# Antibody Fv substitutions against a Cellvibrionales ubiquinone-binding protein

Target, a ubiquinone-binding protein from Cellvibrionales: MTTSINRTALLSYSSQQMFNIVNDILSYPDYMDNCVGSEILKQNESSMVARLDLKKGFLQHSFTTHNTLQEPERIIMALEKGPFDKFKGEWVFKELDKNSCKVSLDLEFEFSSFAIGLASNQLFTSVANNLVDALTARAREVYG

Starting Fv, numbered sequentially along each chain: VH: QVQLVQSGAEVKKPGSSVKVSCKASGYTFTLYRSHWVRQAPGQGLEWMGWITPSYGRTQYNEKFKGRVTITADKSTSTAYMELSSLRSEDTAVYYCARLTSADDYWGQGTTVTVSS VL: DIQMTQSPSSLSASVGDRVTITCKASQNVADNLAWYQQKPGKAPKSLISSYNDRASGVPSRFSGSGSGTDFTLTISSLQPEDFATYFCQQPFGNLRTFGQGTKVEIK

Predicted starting complex, target first:
Amino acid sequence: MTTSINRTALLSYSSQQMFNIVNDILSYPDYMDNCVGSEILKQNESSMVARLDLKKGFLQHSFTTHNTLQEPERIIMALEKGPFDKFKGEWVFKELDKNSCKVSLDLEFEFSSFAIGLASNQLFTSVANNLVDALTARAREVYG
Amino acid sequence: QVQLVQSGAEVKKPGSSVKVSCKASGYTFTLYRSHWVRQAPGQGLEWMGWITPSYGRTQYNEKFKGRVTITADKSTSTAYMELSSLRSEDTAVYYCARLTSADDYWGQGTTVTVSS
Amino acid sequence: DIQMTQSPSSLSASVGDRVTITCKASQNVADNLAWYQQKPGKAPKSLISSYNDRASGVPSRFSGSGSGTDFTLTISSLQPEDFATYFCQQPFGNLRTFGQGTKVEIK
């Protein structure tokens, strides 16, 4: 079963500011519930390979994405490694004016095992649904 | 070319401190964690901690918490590890490393000898 | 703390032998396990990440397998340059833990 997450927010931060918040994956464990670790495996100005570690109770998962960076407008996420048969995602940061943007997250995933995937689907769905709110709160901490 | 170049060997007395430097080049220093790992003679590898240079955030191995301080200078792309209250069992080679699992890079190591 | 236990602590082998080293974690590490090779007087070198991904330039005779808590490094046909000490390491949750090492010696 494919899970789809579609979230949009209008924020009083520029597209560049929100791009920087989203792309700062090394800080995610500091403020994102259930994210306990992160790592950049490889990076240049147009791409990043990054791993996230998620935990809730005895559920522990890591997944690695190859992120295509179109700074400051877009991040395209493809699966490199993880417990998915399907994973793709996209962040879009549409500039509305110098100090505001529309942030959109479109995420699609399907776990490779139905039995393991039921509880894991709930964990990933919860993390993804809370992601835009967590990033908004983080932007307030960093930029004021 | 990714390079990590460490400061030279040190001989220290028990109870003193040592500060080892690690100059990074060939990559964007602030985008990766810098790790410190030590190895006593004839022994295995022991992780000491890391720093994320962009914010100065650290995590330490509990064994060393209270004695180890890891810092970074973004302007010189240099990480530092300071170990205080030295004992003879702190005699080891100290490595800095960029441990990304896909492409790990290690400094040449710094020998610290603690003897009276 | 997650503890990593390697087995065996040392072994003797001949060129051409198949060598197997195991690593057991005290709790689930979500397939994050890495393997390192270290030759005397040198810094360690990454061989395997994410339990089965060979690092750049690592020969195909090195392979990793396992899941959860139990992981294996296999050298399918040992070469003279493979006599070294091997360490497993887990990086899950922003912590790093090394196994105690396995020394592979010439017979």

All structures and binding outcomes here are computed, not measured.

## Heavy R33K + light P91I

Heavy R33 hydrogen-bonds to the backbone of target L26 and S38 and rests against L26; light P91 grazes target E39, R51 and D53. Predicted affinity falls, so the starting design remains the incumbent. Light I91 gains a backbone hydrogen bond to target R51, but heavy K33 holds only S38, probably because lysine cannot bridge two sites as arginine's branched head does.

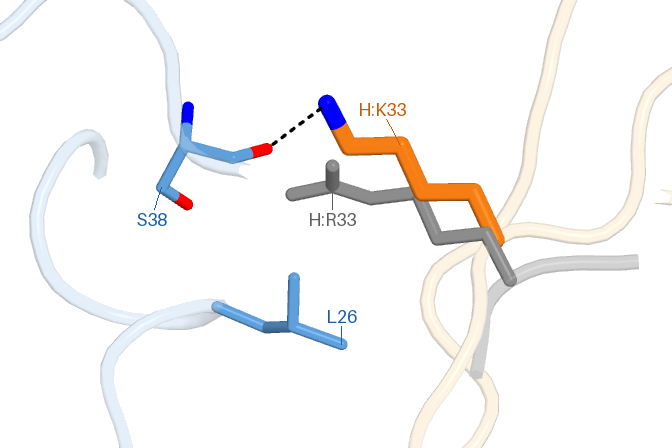
Heavy R33K, with the old side chain gray, the new one orange, and target L26 and S38 blue. Throughout, dashed lines are the polar contacts of just the one model drawn; only those that persist from model to model count as bonds in the text.

## Heavy R57E + light N28Y

Heavy R57 forms a salt bridge with target D30, and the light N28 backbone hydrogen-bonds to target Q60. The mutant is a far poorer predicted binder and is dropped. No reliable pose emerges, though repulsion between the new glutamate and D30 is a plausible contributor.

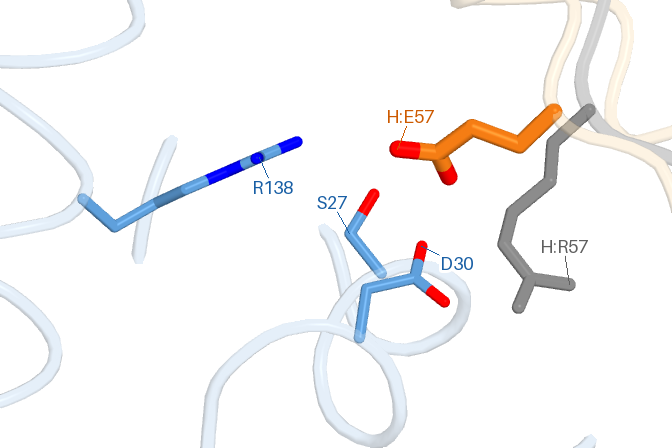
Heavy R57E with target S27, D30 and R138.

## Light V29I

Light V29 only brushes target Q60. Predicted affinity is essentially unchanged, and valine stays. Isoleucine finds no lasting contact, suggesting that its extra carbon adds nothing to the interface.

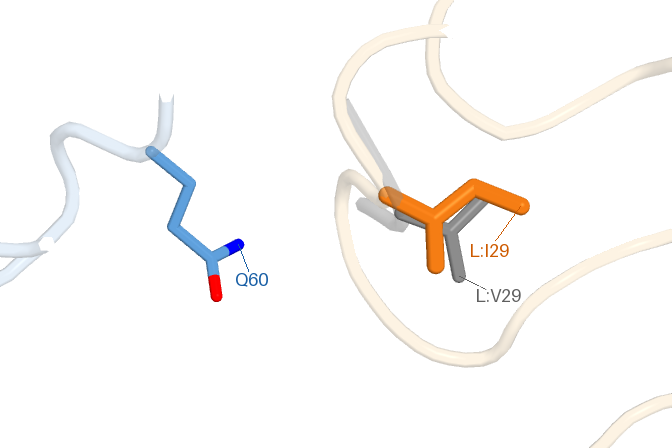
Light V29I with target Q60.

## Heavy Y32K + light F92V

Heavy Y32 lies against target I40 and Q43, and light F92 against target V36, D53 and Q60. The pair is expected to hurt badly and is discarded. The complex cannot be modelled with confidence; losing two aromatic rings probably costs packing surface, but their shares cannot be separated.

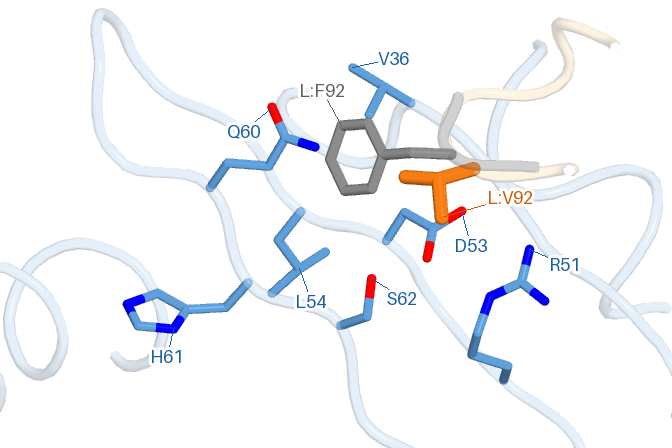
Light F92V with target residues including V36, D53 and Q60.

## Heavy R33K + light N94G

Heavy R33 bridges the target backbone at L26 and S38, while light N94 touches target G37 and also bonds to the S38 backbone. By the score, this mutant is inferior to the incumbent. Lysine again loses L26, and glycine makes only glancing contact, so a looser hold on the target backbone is the likely cost.

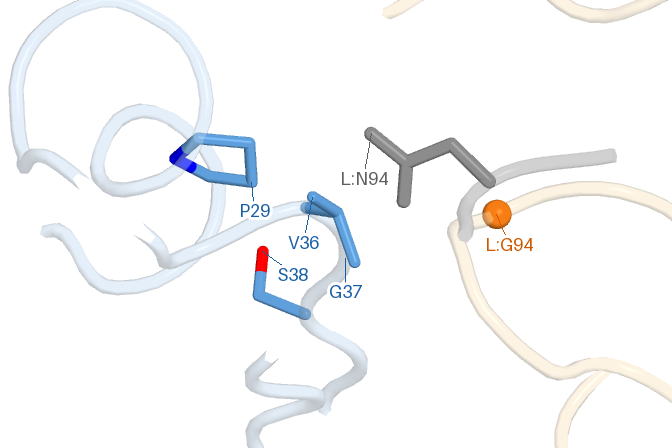
Light N94G with target P29, V36, G37 and S38.

## Light A30G + light P91Q

Light A30 contacts target H61, and light P91 has only marginal contacts. Predicted affinity rises, and the mutant becomes the incumbent. Light G30 gives up H61, but the light Q91 backbone bonds to target R51. Nearby, light F92 reaches target K55, and light N94 forms a backbone-to-backbone bond with target V36. The loops may settle better, though neither substitution can be credited alone.

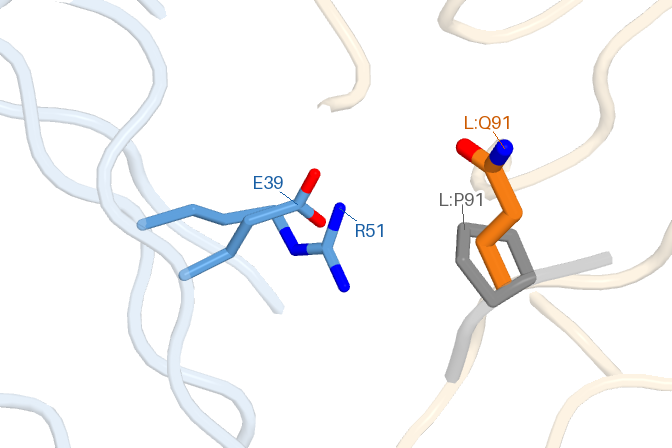
Light P91Q with target E39 and R51.

## Light N32Q

Light N32 hydrogen-bonds to target S62. This single substitution is expected to help and is carried forward. Glutamine bonds to target R51 and lies against both R51 and S62. Its extra methylene apparently supplies useful reach, outweighing a lost salt bridge between light R96 and target E39.

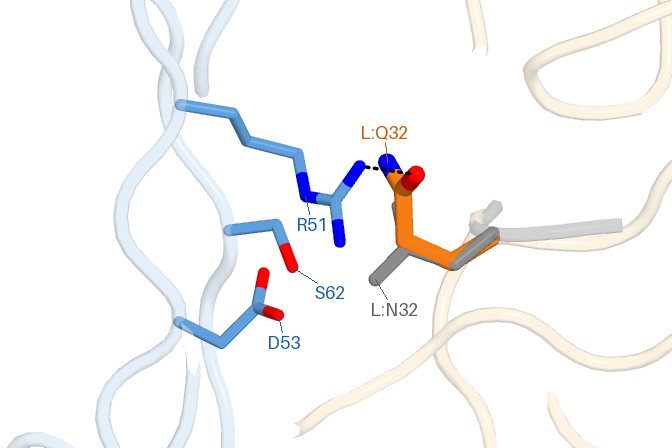
Light N32Q with target R51, D53 and S62.

## Heavy R33Y + light N28L

Heavy R33 holds the backbone of target L26 and S38; light N28 touches target Q60 and bonds to it through the main chain. The result is a poorer predicted binder, so the incumbent stands. Leucine preserves the Q60 bond, while tyrosine keeps S38 and meets target E39 but misses L26. That gap, or the loss of the bond from light Q91 to target R51, may be responsible.

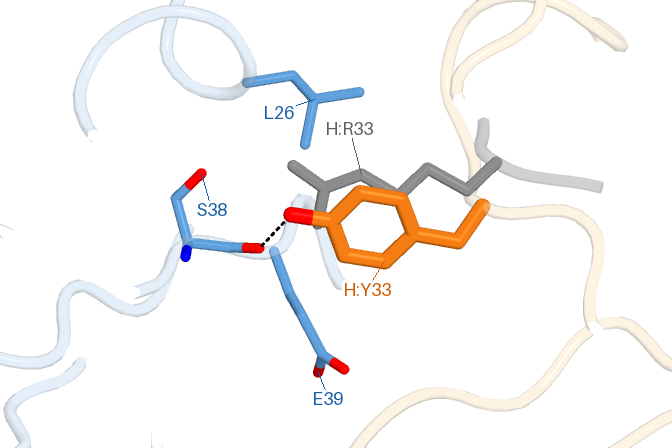
Heavy R33Y with target L26, S38 and E39.

## Heavy R33K + light D31Y

Heavy R33 makes its two backbone bonds, whereas light D31 merely skims target S62 and K81. Predicted affinity falls, and neither substitution is kept. Tyrosine covers S62 and K81 and bonds to target T64, and lysine pairs with target E39. These gains seem not to repay the lost links from heavy R33, heavy S101 and light F92 to target L26, E39 and K55, respectively.

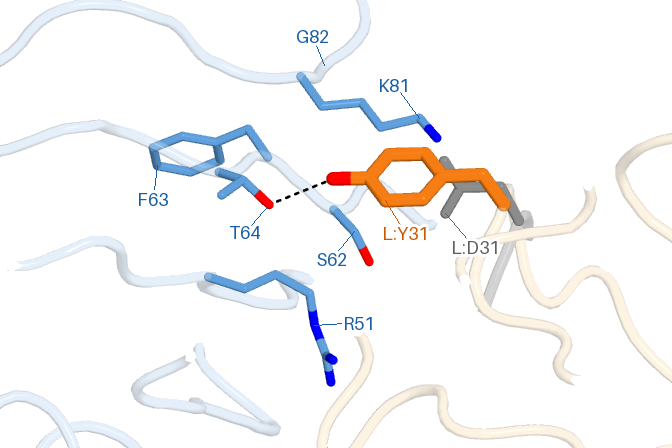
Light D31Y with target residues including S62, T64 and K81.

## Heavy Y55N + light N94L

Heavy Y55 touches and hydrogen-bonds to target D24, and light N94 shares a backbone bond with target V36. Superior by the score, this mutant takes over as incumbent. Heavy N55 bonds to target S27, light L94 rests on target P29, and target E39 regains a hydrogen bond from heavy S101 and its salt bridge with light R96. Leucine plausibly suits the nonpolar proline ring, although its effect is not isolated.

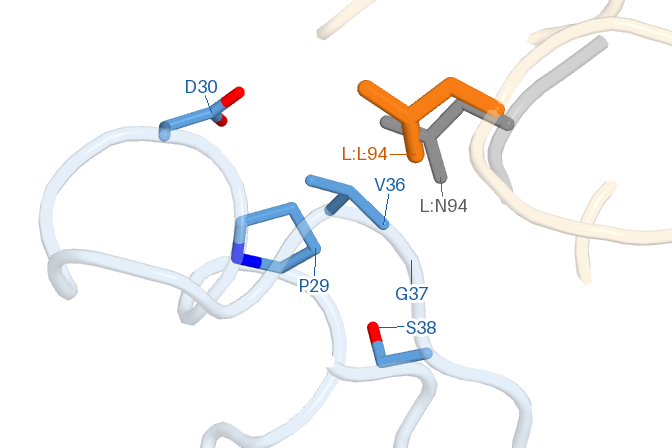
Light N94L with target residues including P29 and V36.

## Heavy Y32F

In the incumbent, heavy Y32 only skirts target I40 through Q43. The substitution is predicted to be neutral and is not adopted. Phenylalanine sits against I40, and the hydroxyl appears dispensable.

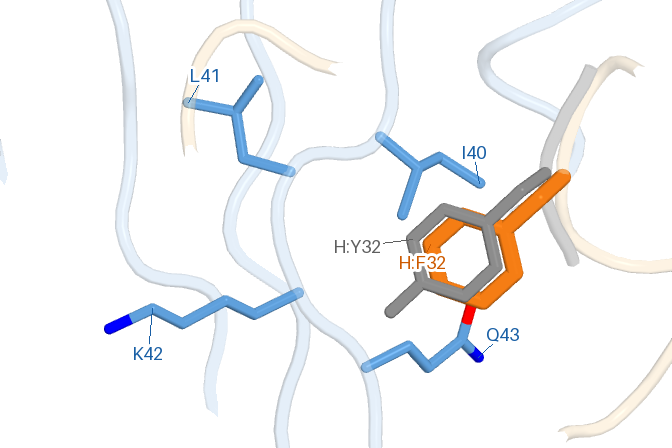
Heavy Y32F with target I40, L41, K42 and Q43.

## Light F92Y + light L94V

Light F92 nestles among target V36, D53, K55 and Q60, while light L94 covers target P29. Predicted affinity falls steeply, leaving the incumbent in place. Tyrosine loses K55 but bonds to the target L54 backbone; valine retains P29 and adds a backbone bond to V36. These contacts do not explain so large a drop.

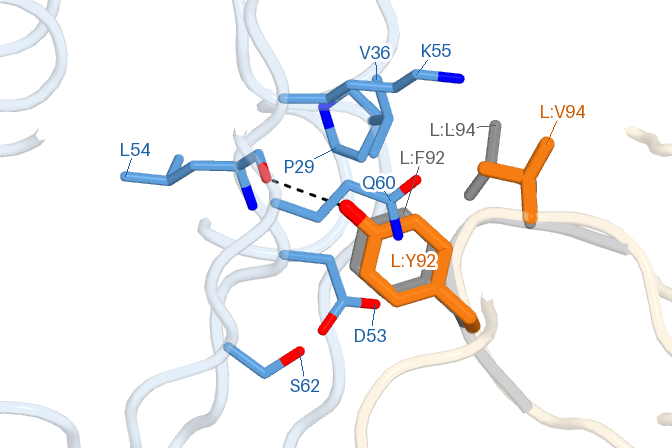
Light F92Y + light L94V with target residues including P29, V36, L54 and K55.

## Heavy R57A + light N28F

Heavy R57 pairs with target D30, and light N28 engages target Q60. Together the substitutions are expected to hurt, and both are set aside. Phenylalanine preserves the Q60 contacts, but alanine cannot reach D30, and light F92 slips off target K55. The missing salt bridge is the likeliest cause, consistent with the mutant containing heavy R57E.

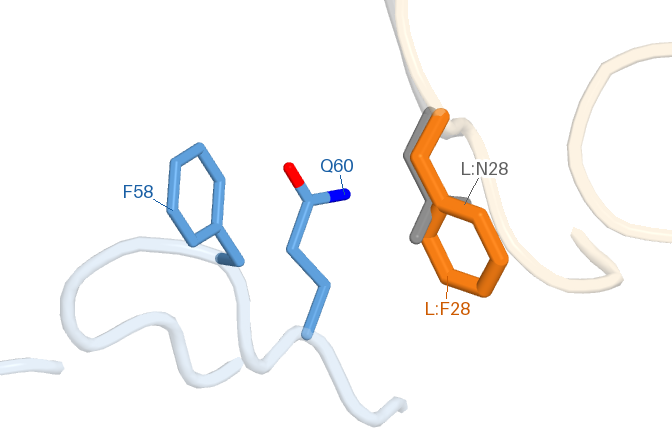
Light N28F with target F58 and Q60.

## Light D53E

Light D53 forms a salt bridge with target K81. Predicted affinity holds level, and aspartate is retained. Glutamate makes the same bridge, suggesting that either acid's length fits.

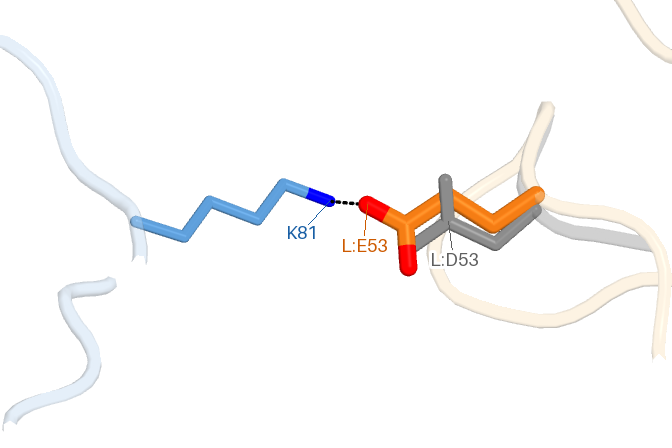
Light D53E with target K81.

## Light Q91A

Light Q91 bonds to target R51 through its backbone. The mutant is about equivalent by the score, so glutamine remains. Alanine keeps that bond, and light S50 and N52 gain bonds to target K81. The glutamine side chain therefore seems inessential.

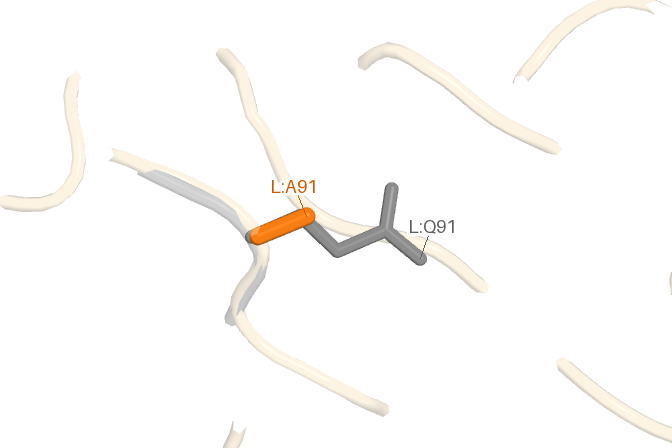
Light Q91A, with no target residue near enough to draw.

## Final design

The last incumbent carries heavy Y55N and light A30G + N32Q + P91Q + N94L. It is a far better predicted binder than the starting Fv, with a confidently modelled interface.

Final sequence: VH: QVQLVQSGAEVKKPGSSVKVSCKASGYTFTLYRSHWVRQAPGQGLEWMGWITPSNGRTQYNEKFKGRVTITADKSTSTAYMELSSLRSEDTAVYYCARLTSADDYWGQGTTVTVSS VL: DIQMTQSPSSLSASVGDRVTITCKASQNVGDQLAWYQQKPGKAPKSLISSYNDRASGVPSRFSGSGSGTDFTLTISSLQPEDFATYFCQQQFGLLRTFGQGTKVEIK

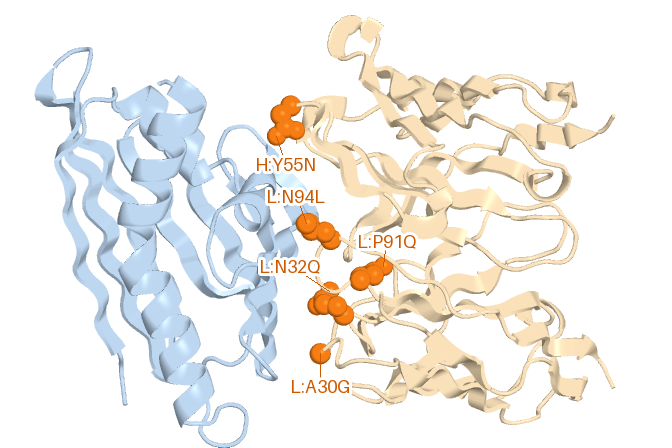
The final complex, with the target pale blue, the binder pale orange and the substituted side chains as orange spheres.

## What the predictions favor

On the heavy chain, the predictions favor arginine at 33 to bridge the target backbone at L26 and S38, and arginine at 57 to pair with target D30. On the light chain, they favor glutamine at 32 to reach target R51 and phenylalanine at 92 to cover target V36, D53, K55 and Q60. Light L94 on target P29 and heavy N55 beside target S27 are favored jointly, as are light G30 and Q91, although alanine serves equally at 91. Either acid at light 53 suits target K81.

The predictions argue against replacing either heavy arginine, even with lysine at 33, and against valine or tyrosine at light 92. Each of these warnings rests on paired substitutions, so the individual costs remain inferred.